# A helical minibinder against a WXG100 family protein

The target was a WXG100 family type VII secretion target from Planctomycetota: MSTRCRHDLNGSITQLQSTLSRWREAKAVVLESWSDQTAAKFLEESLGGTEEVLTRMHAQLLEAAELVRSLEKRVQDTDESASW

The starting design was a minibinder of 82 residues: NDKKAKKILKGTYSEILPEYKNTSRNIKSVLDDILEEYDDADDDDGEEIKADIKLLEKIVKKSKKDRKELKKQKKALEAFID

Folding the sequences together gives this model.
């Protein structure tokens, strides 16, 4: 169960990266097709702010996944040190 | 106020928010499993493991806060384009 969850975590991070790429493509389409110049400025600022948050969250979740792997290895090394 | 662009925005937010929530939930679940293993391990490296656990808790908390911000941004955008 827990090992299965950790494997799913790596898959989840890969999925997020793909989804973030699709979000960026959607942003470009929206900004190109929006005809109201006043609304377009608001949309550009709002969508740019969202992109910053999404990018930060993705980086944070990637860091967490790497920390989990590091923690698992240290727990294993501690057990092997006690054996030796 | 294009109907196509509006549909793309709403669909994209609806897709990405659950994925961030699910990923944050998965990290929390793994953290909980590690905490259970740590309580049983009782060893010399406990302080280093404890520090990394606290860092993970901070990341999960930040992720939840950022997800709340995304929901606010989604509501504001929908109100503006509707």
């Amino acid at each position: 169960m827990s090992t299965r969850c950790r494997h799913d975590l790596n898959g989840s991070i890969t999925q997020l990266q793909s989804t973030l790429s699709r979000w960026r493509e959607a942003k470009a389409v929206v900004l190109e097709s929006w005809s109201d110049q006043t609304a377009a400025k608001f949309l550009e600022e709002s969508l740019g702010g969202t992109e910053e948050v999404l990018t930060r969250m993705h980086a944070q979740l990637l860091e967490a996944a790497e920390l989990v792997r590091s923690l698992e290895k240290r727990v294993q090394d501690t057990d092997e040190s006690a054996s030796w | 106020n294009d109907k196509k662009a509006k549909k793309i925005l709403k669909g994209t937010y609806s897709e990405i928010l659950p994925e961030y929530k699910n990923t944050s939930r998965n990290i929390k679940s793994v953290l909980d499993d590690i905490l259970e293993e740590y309580d049983d391990a009782d060893d010399d490296d406990g302080e280093e493991i404890k520090a990394d656990i606290k860092l993970l808790e901070k990341i999960v908390k930040k992720s939840k806060k950022d997800r709340k911000e995304l929901k606010k941004q989604k509501k504001a955008l929908e109100a503006f384009i509707d």

The site was a long, mostly helical surface. Target V30, W34 and F42 marked one end, target W23, L54, M57 and L61 ran through the middle, and target L67 and L71 lay at the far end. The binder laid two helices along this nonpolar strip and formed salt bridges with target R22, R56 and R74.

All structures and outcomes here were computed, and none was confirmed by experiment. Each candidate was made by mutating the incumbent, the best binder design so far, and was compared with it.

## The ends and edges of the site

Incorporating D2M+A5G+E69M was predicted to leave affinity about the same. Binder M2 lay against target W34 and made a backbone hydrogen bond to it, while M69 reached target V53. Glycine, however, gave up the packing of A5 against target V30 and W34. Gains and losses may have cancelled, and the starting design remained the incumbent.

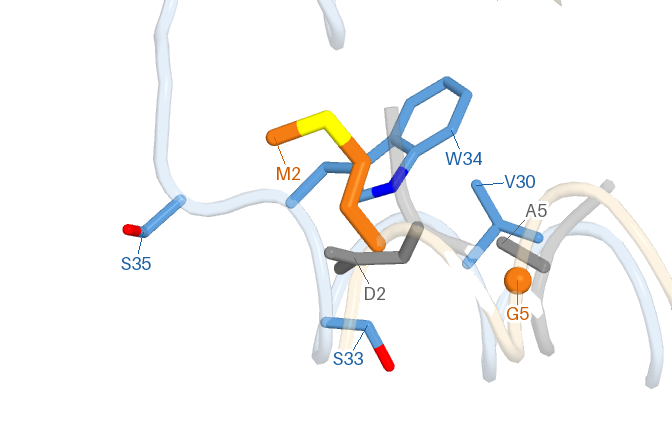
D2M+A5G beside target V30, S33, W34 and S35, with old side chains gray, new ones orange and target residues blue. Throughout, dashed lines are the polar contacts of just the one model drawn; some don't hold up in repeat predictions, and the text doesn't count them.

The L9D+I59A+L70F variant, modelled in complex with the target, was seemingly a weaker binder. Aspartate lost leucine's contacts with target V30 and L47, and alanine only grazed the patch at target Q60, E63 and A64. Binder F70 kept target L54 but exchanged V53 and M57 for T50. Lost nonpolar packing was a plausible cause, although no mutation was isolated.

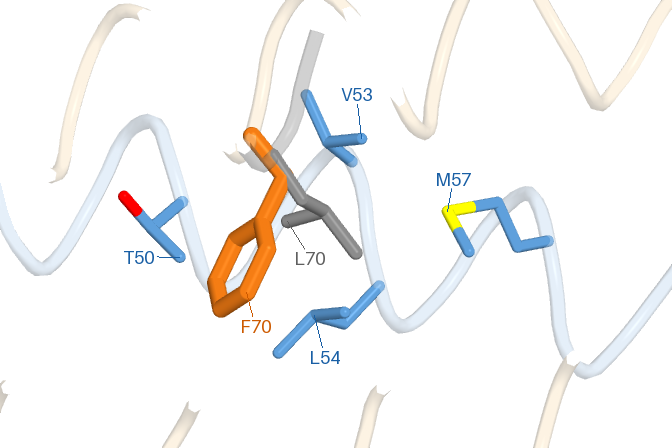
L70F among target T50, V53, L54 and M57.

F80N appeared inconsequential for predicted binding. Asparagine still met target F42, although it no longer reached target A39, suggesting that an aromatic ring was dispensable near the binder's C-terminus.

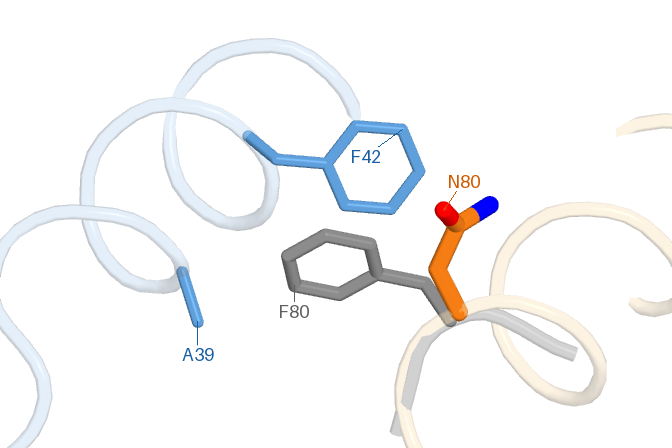
F80N beside target A39 and F42.

The E15L+E48K+L55P variant probably bound about equally, according to the prediction. Binder L15 gave up a salt bridge with target R22 and contact with target T19, while K48 lost a marginal contact with target R74. Proline, usually disruptive within a helix, still rested on target L67. Neither glutamate seemed essential.

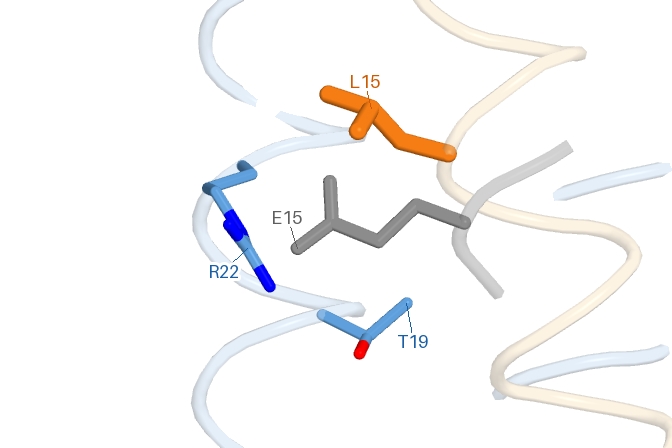
E15L near target T19 and R22.

Carrying A5V, the binder was essentially unchanged in predicted binding relative to the incumbent. Valine met target V30 and W34 just as alanine had, so the added bulk brought no evident advantage.

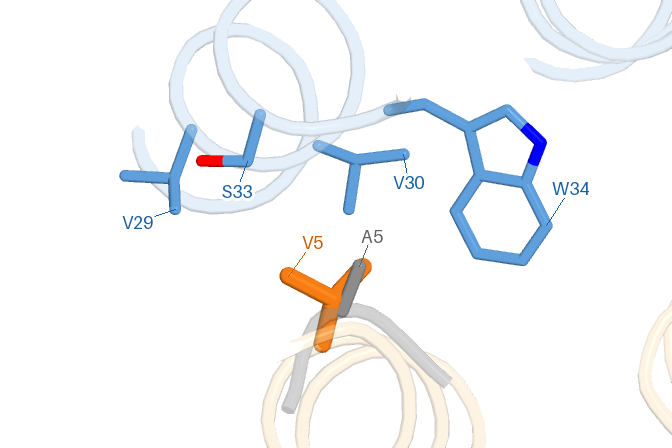
A5V against target V29, V30, S33 and W34.

With L55V installed, the design was expected to prove an equivalent binder. The shorter side chain on the second helix only brushed target L67, where leucine had packed, which suggested that this contact contributed little.

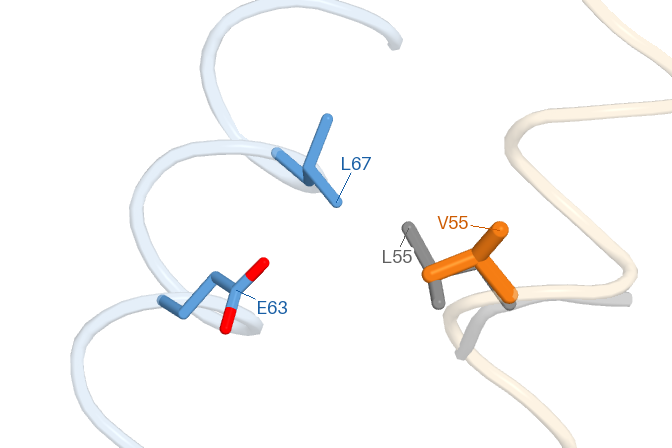
L55V near target E63 and L67.

## Along the first helix

Incorporating N22E was predicted to boost affinity, and this candidate became the incumbent. Asparagine had made no lasting contact, and glutamate merely grazed target Q15. Elsewhere, binder E19 gained a salt bridge with target R22, and binder V30 and D33 reached target H7, while some central packing was lost. The contacts at position 22 did not themselves explain the gain.

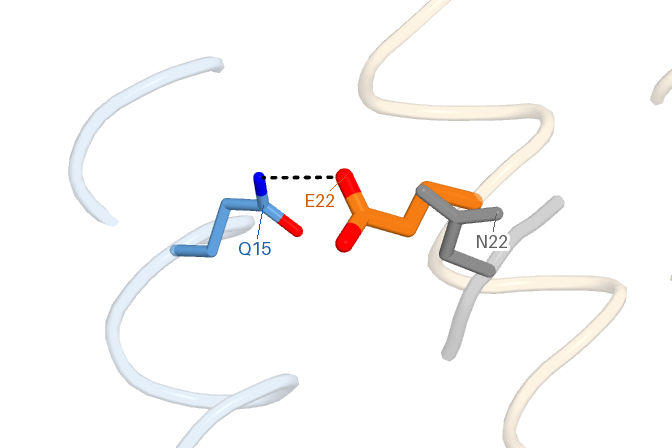
N22E beside target Q15.

The I16L variant, modelled on the target, seemed a weaker binder. Both isomers touched target T19 and W23, although contacts elsewhere lapsed, including that of binder E19 with target Q15. Isoleucine branches at the β-carbon and leucine one carbon farther out, so shape may have mattered more than hydrophobicity.

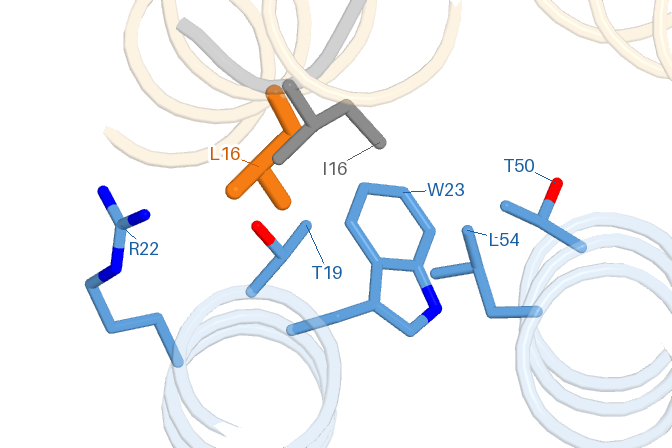
I16L among target T19, R22, W23, T50 and L54.

L9Y+D33W+F80V appeared detrimental to predicted binding. Tyrosine added target W23, K27 and L43 to leucine's partners, and tryptophan exchanged target H7 for M1, S2, C5 and E72. Valine kept only target F42, losing W34, A39 and L43. The broader contacts of the new aromatic residues did not secure a better design, and the cause remained unresolved.

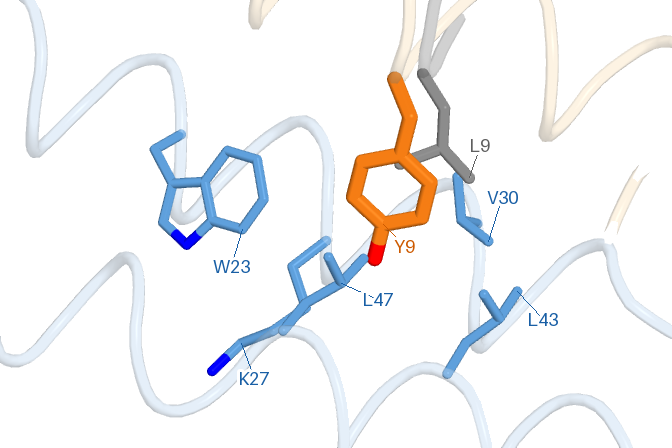
L9Y among target W23, K27, V30, L43 and L47.

The D2N+D33T+K62Q variant probably bound better, as modelled, and became the incumbent with N22E retained. Binder N2 stayed against target W34, T33 moved from target H7 to M1 and C5, and Q62 touched target R56 as well as Q60. Removing a positive charge near that arginine may have helped, but the credit belonged to the three mutations together.

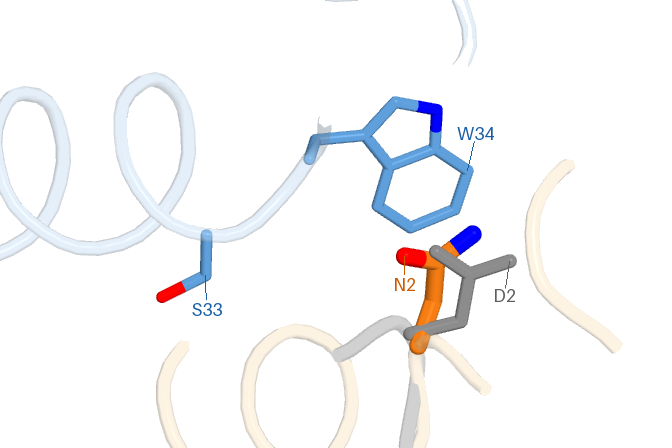
D2N beside target S33 and W34.

## The middle of the site and its flanks

Carrying N26L+L70M+Q73R, the binder was impaired in predicted binding relative to the incumbent. Binder L26 traded a hydrogen bond to target S12 for packing against target D8 and L9, and M70 added contact with target L54. Arginine lost the hydrogen bonds from binder Q73 to target T50 and the backbone of target G49 and T50. The new packing probably failed to repay these polar losses.

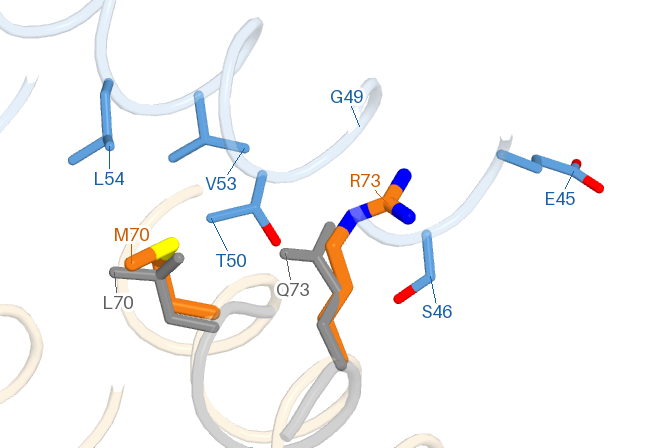
L70M+Q73R near target G49, T50, V53 and L54.

With I16F installed, the design was expected to prove an inferior binder. The ring kept target T19 and W23 and also reached target T50 and L54, so lost contacts could not explain the result. As with leucine, a side chain lacking β-branching may have fitted this position less well.

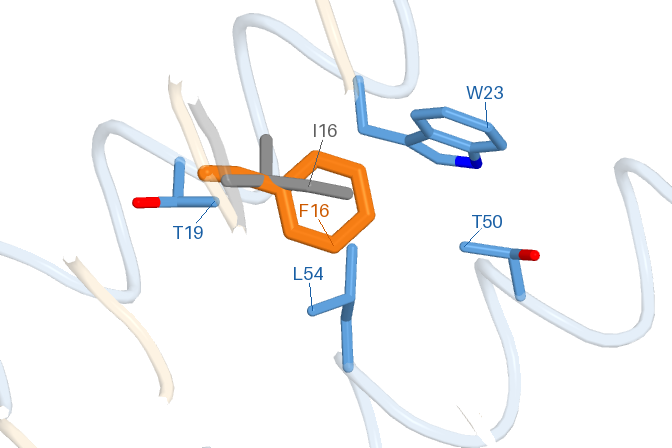
I16F among target T19, W23, T50 and L54.

Incorporating A5G+I16V+I27L made little difference to computed affinity. Glycine again relinquished packing against target V30 and W34, while L27 preserved isoleucine's contacts with target M57 and L61. Binder V16 kept target T19 and exchanged W23 for L54. Tolerance of valine was consistent with a preference for β-branching, although the accompanying mutations could have masked a cost.

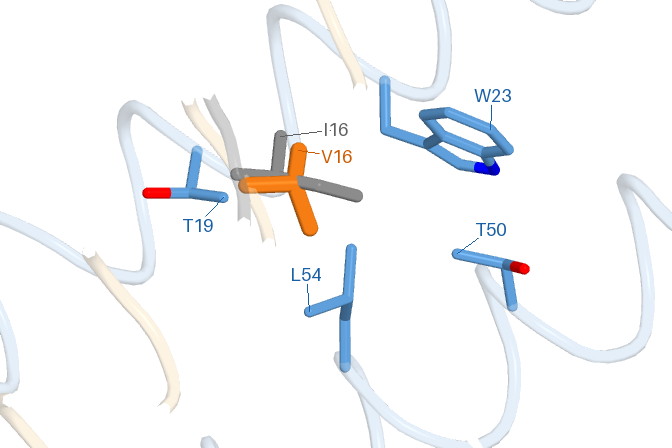
I16V among target T19, W23, T50 and L54.

The I8V variant, modelled in the complex, was seemingly no different as a binder. Valine covered target A26, V29 and V30 as isoleucine had, so the extra carbon looked unnecessary at this early turn of the first helix.

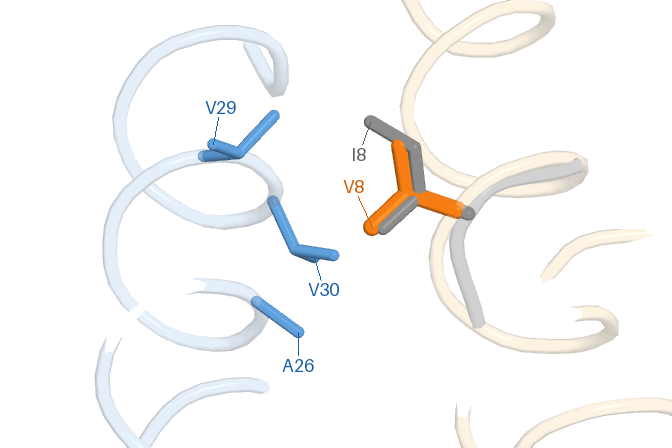
I8V against target A26, V29 and V30.

I49V appeared to have little bearing on predicted binding. Near the start of the second helix, valine retained target L71 but fell short of target R74, a contact that was apparently expendable.

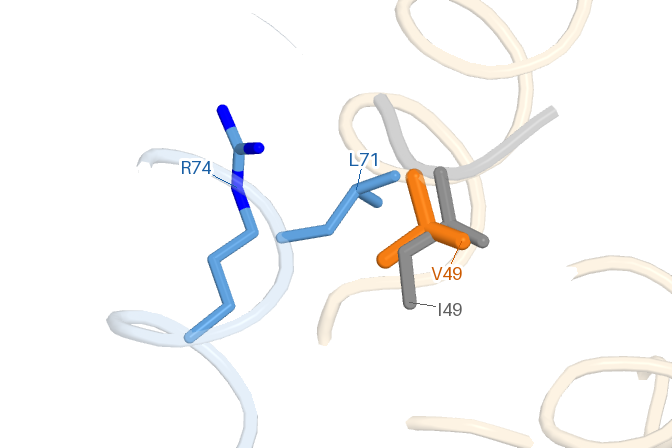
I49V beside target L71 and R74.

The A5I+Y13L+I27L variant probably bound about as well as the incumbent in the prediction. Binder I5 added target S33 to alanine's contacts, while nearby I8 lost its packing. Binder L13 kept target W23 but lost tyrosine's hydrogen bond to target T50, and L27 only skimmed target M57 and L61. That hydrogen bond seemed dispensable in this combination.

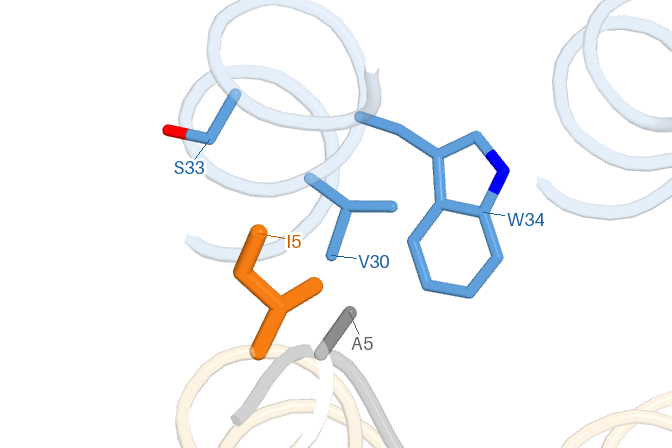
A5I against target V30, S33 and W34.

Carrying T12V+E22Q+L70K, the binder was severely impaired in predicted binding. Binder V12 kept target W23 but lost A26, and Q22, now grazing target S12 instead of Q15, removed the charge introduced by N22E. Binder K70 met target T50 and V53, as leucine had, but brought a charge to a largely nonpolar patch. Either change in charge could have been costly, as could the lost hydrogen bond between binder E19 and target T19.

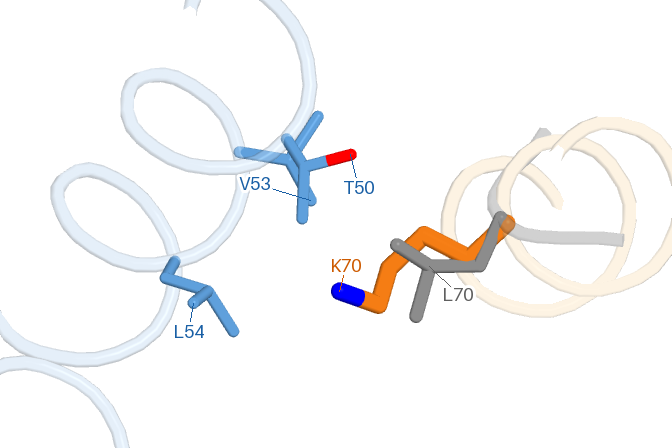
L70K near target T50, V53 and L54.

With T23I+D45L+D52E installed, the design was expected to prove a superior binder, and it became the incumbent. Binder I23 kept target M57 and L61 and added S12, Q15 and L16, plausibly filling the space better than polar threonine. Binder L45, in the loop, lost contact with target R74. Binder E52 retained target L67 and L71, and its longer side chain made a salt bridge with target R74 and a hydrogen bond to target S70. Packing and polar reach may both have contributed.

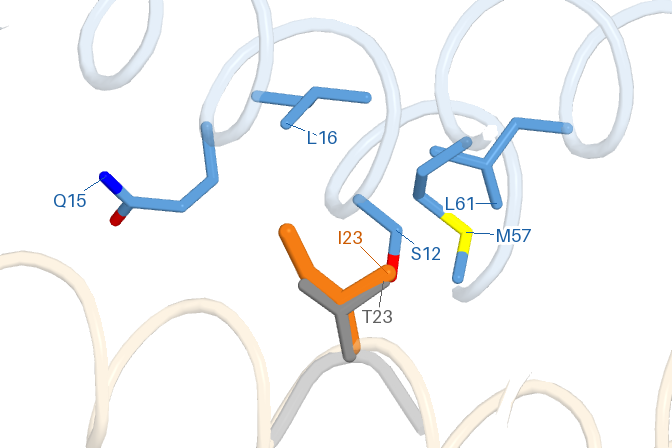
T23I among target S12, Q15, L16, M57 and L61.

## The interface as a whole

The best design carried D2N+N22E+T23I+D33T+D45L+D52E+K62Q and was predicted to bind far better than the start, with a confidently modelled interface: NNKKAKKILKGTYSEILPEYKEISRNIKSVLDTILEEYDDADDDLGEEIKAEIKLLEKIVKQSKKDRKELKKQKKALEAFID

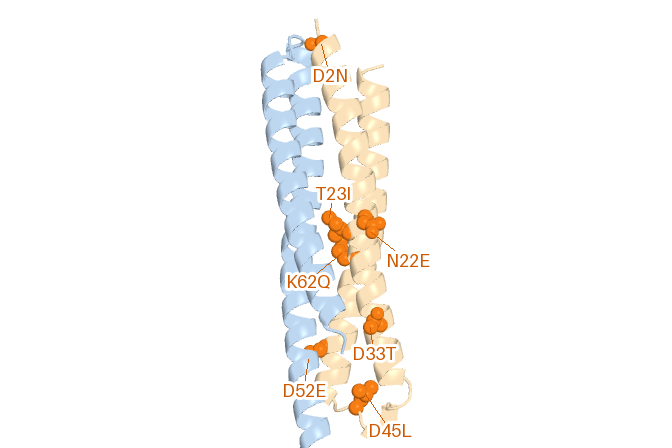
The final complex, with the target pale blue, the binder pale orange and side chains that differ from the start as orange spheres.

The predictions favored a nonpolar binder face with well-fitted side chains. Isoleucine suited position 16, against target T19 and W23, and featured in a successful combination at position 23, against target L16, M57 and L61. Binder L9, Y20, I27, L56, I59 and L70 extended that face, while positions 5, 8, 49, 55 and 80 tolerated substitution.

Around this face, the predictions favored glutamate at binder position 22, the only improvement traced to a single mutation. Within combinations, they favored binder E52 reaching target S70 and R74, and neutral polar residues at positions 2, 33 and 62. The best design also kept the hydrogen bonds of binder N26 and Q73.

The clearest choices to avoid were leucine and phenylalanine at binder position 16. Every candidate that replaced binder L9 or L70 also fared worse, although always alongside other mutations. Across the site, the predictions favored keeping aliphatic packing and established hydrogen bonds over adding aromatic bulk or placing charge on the nonpolar face.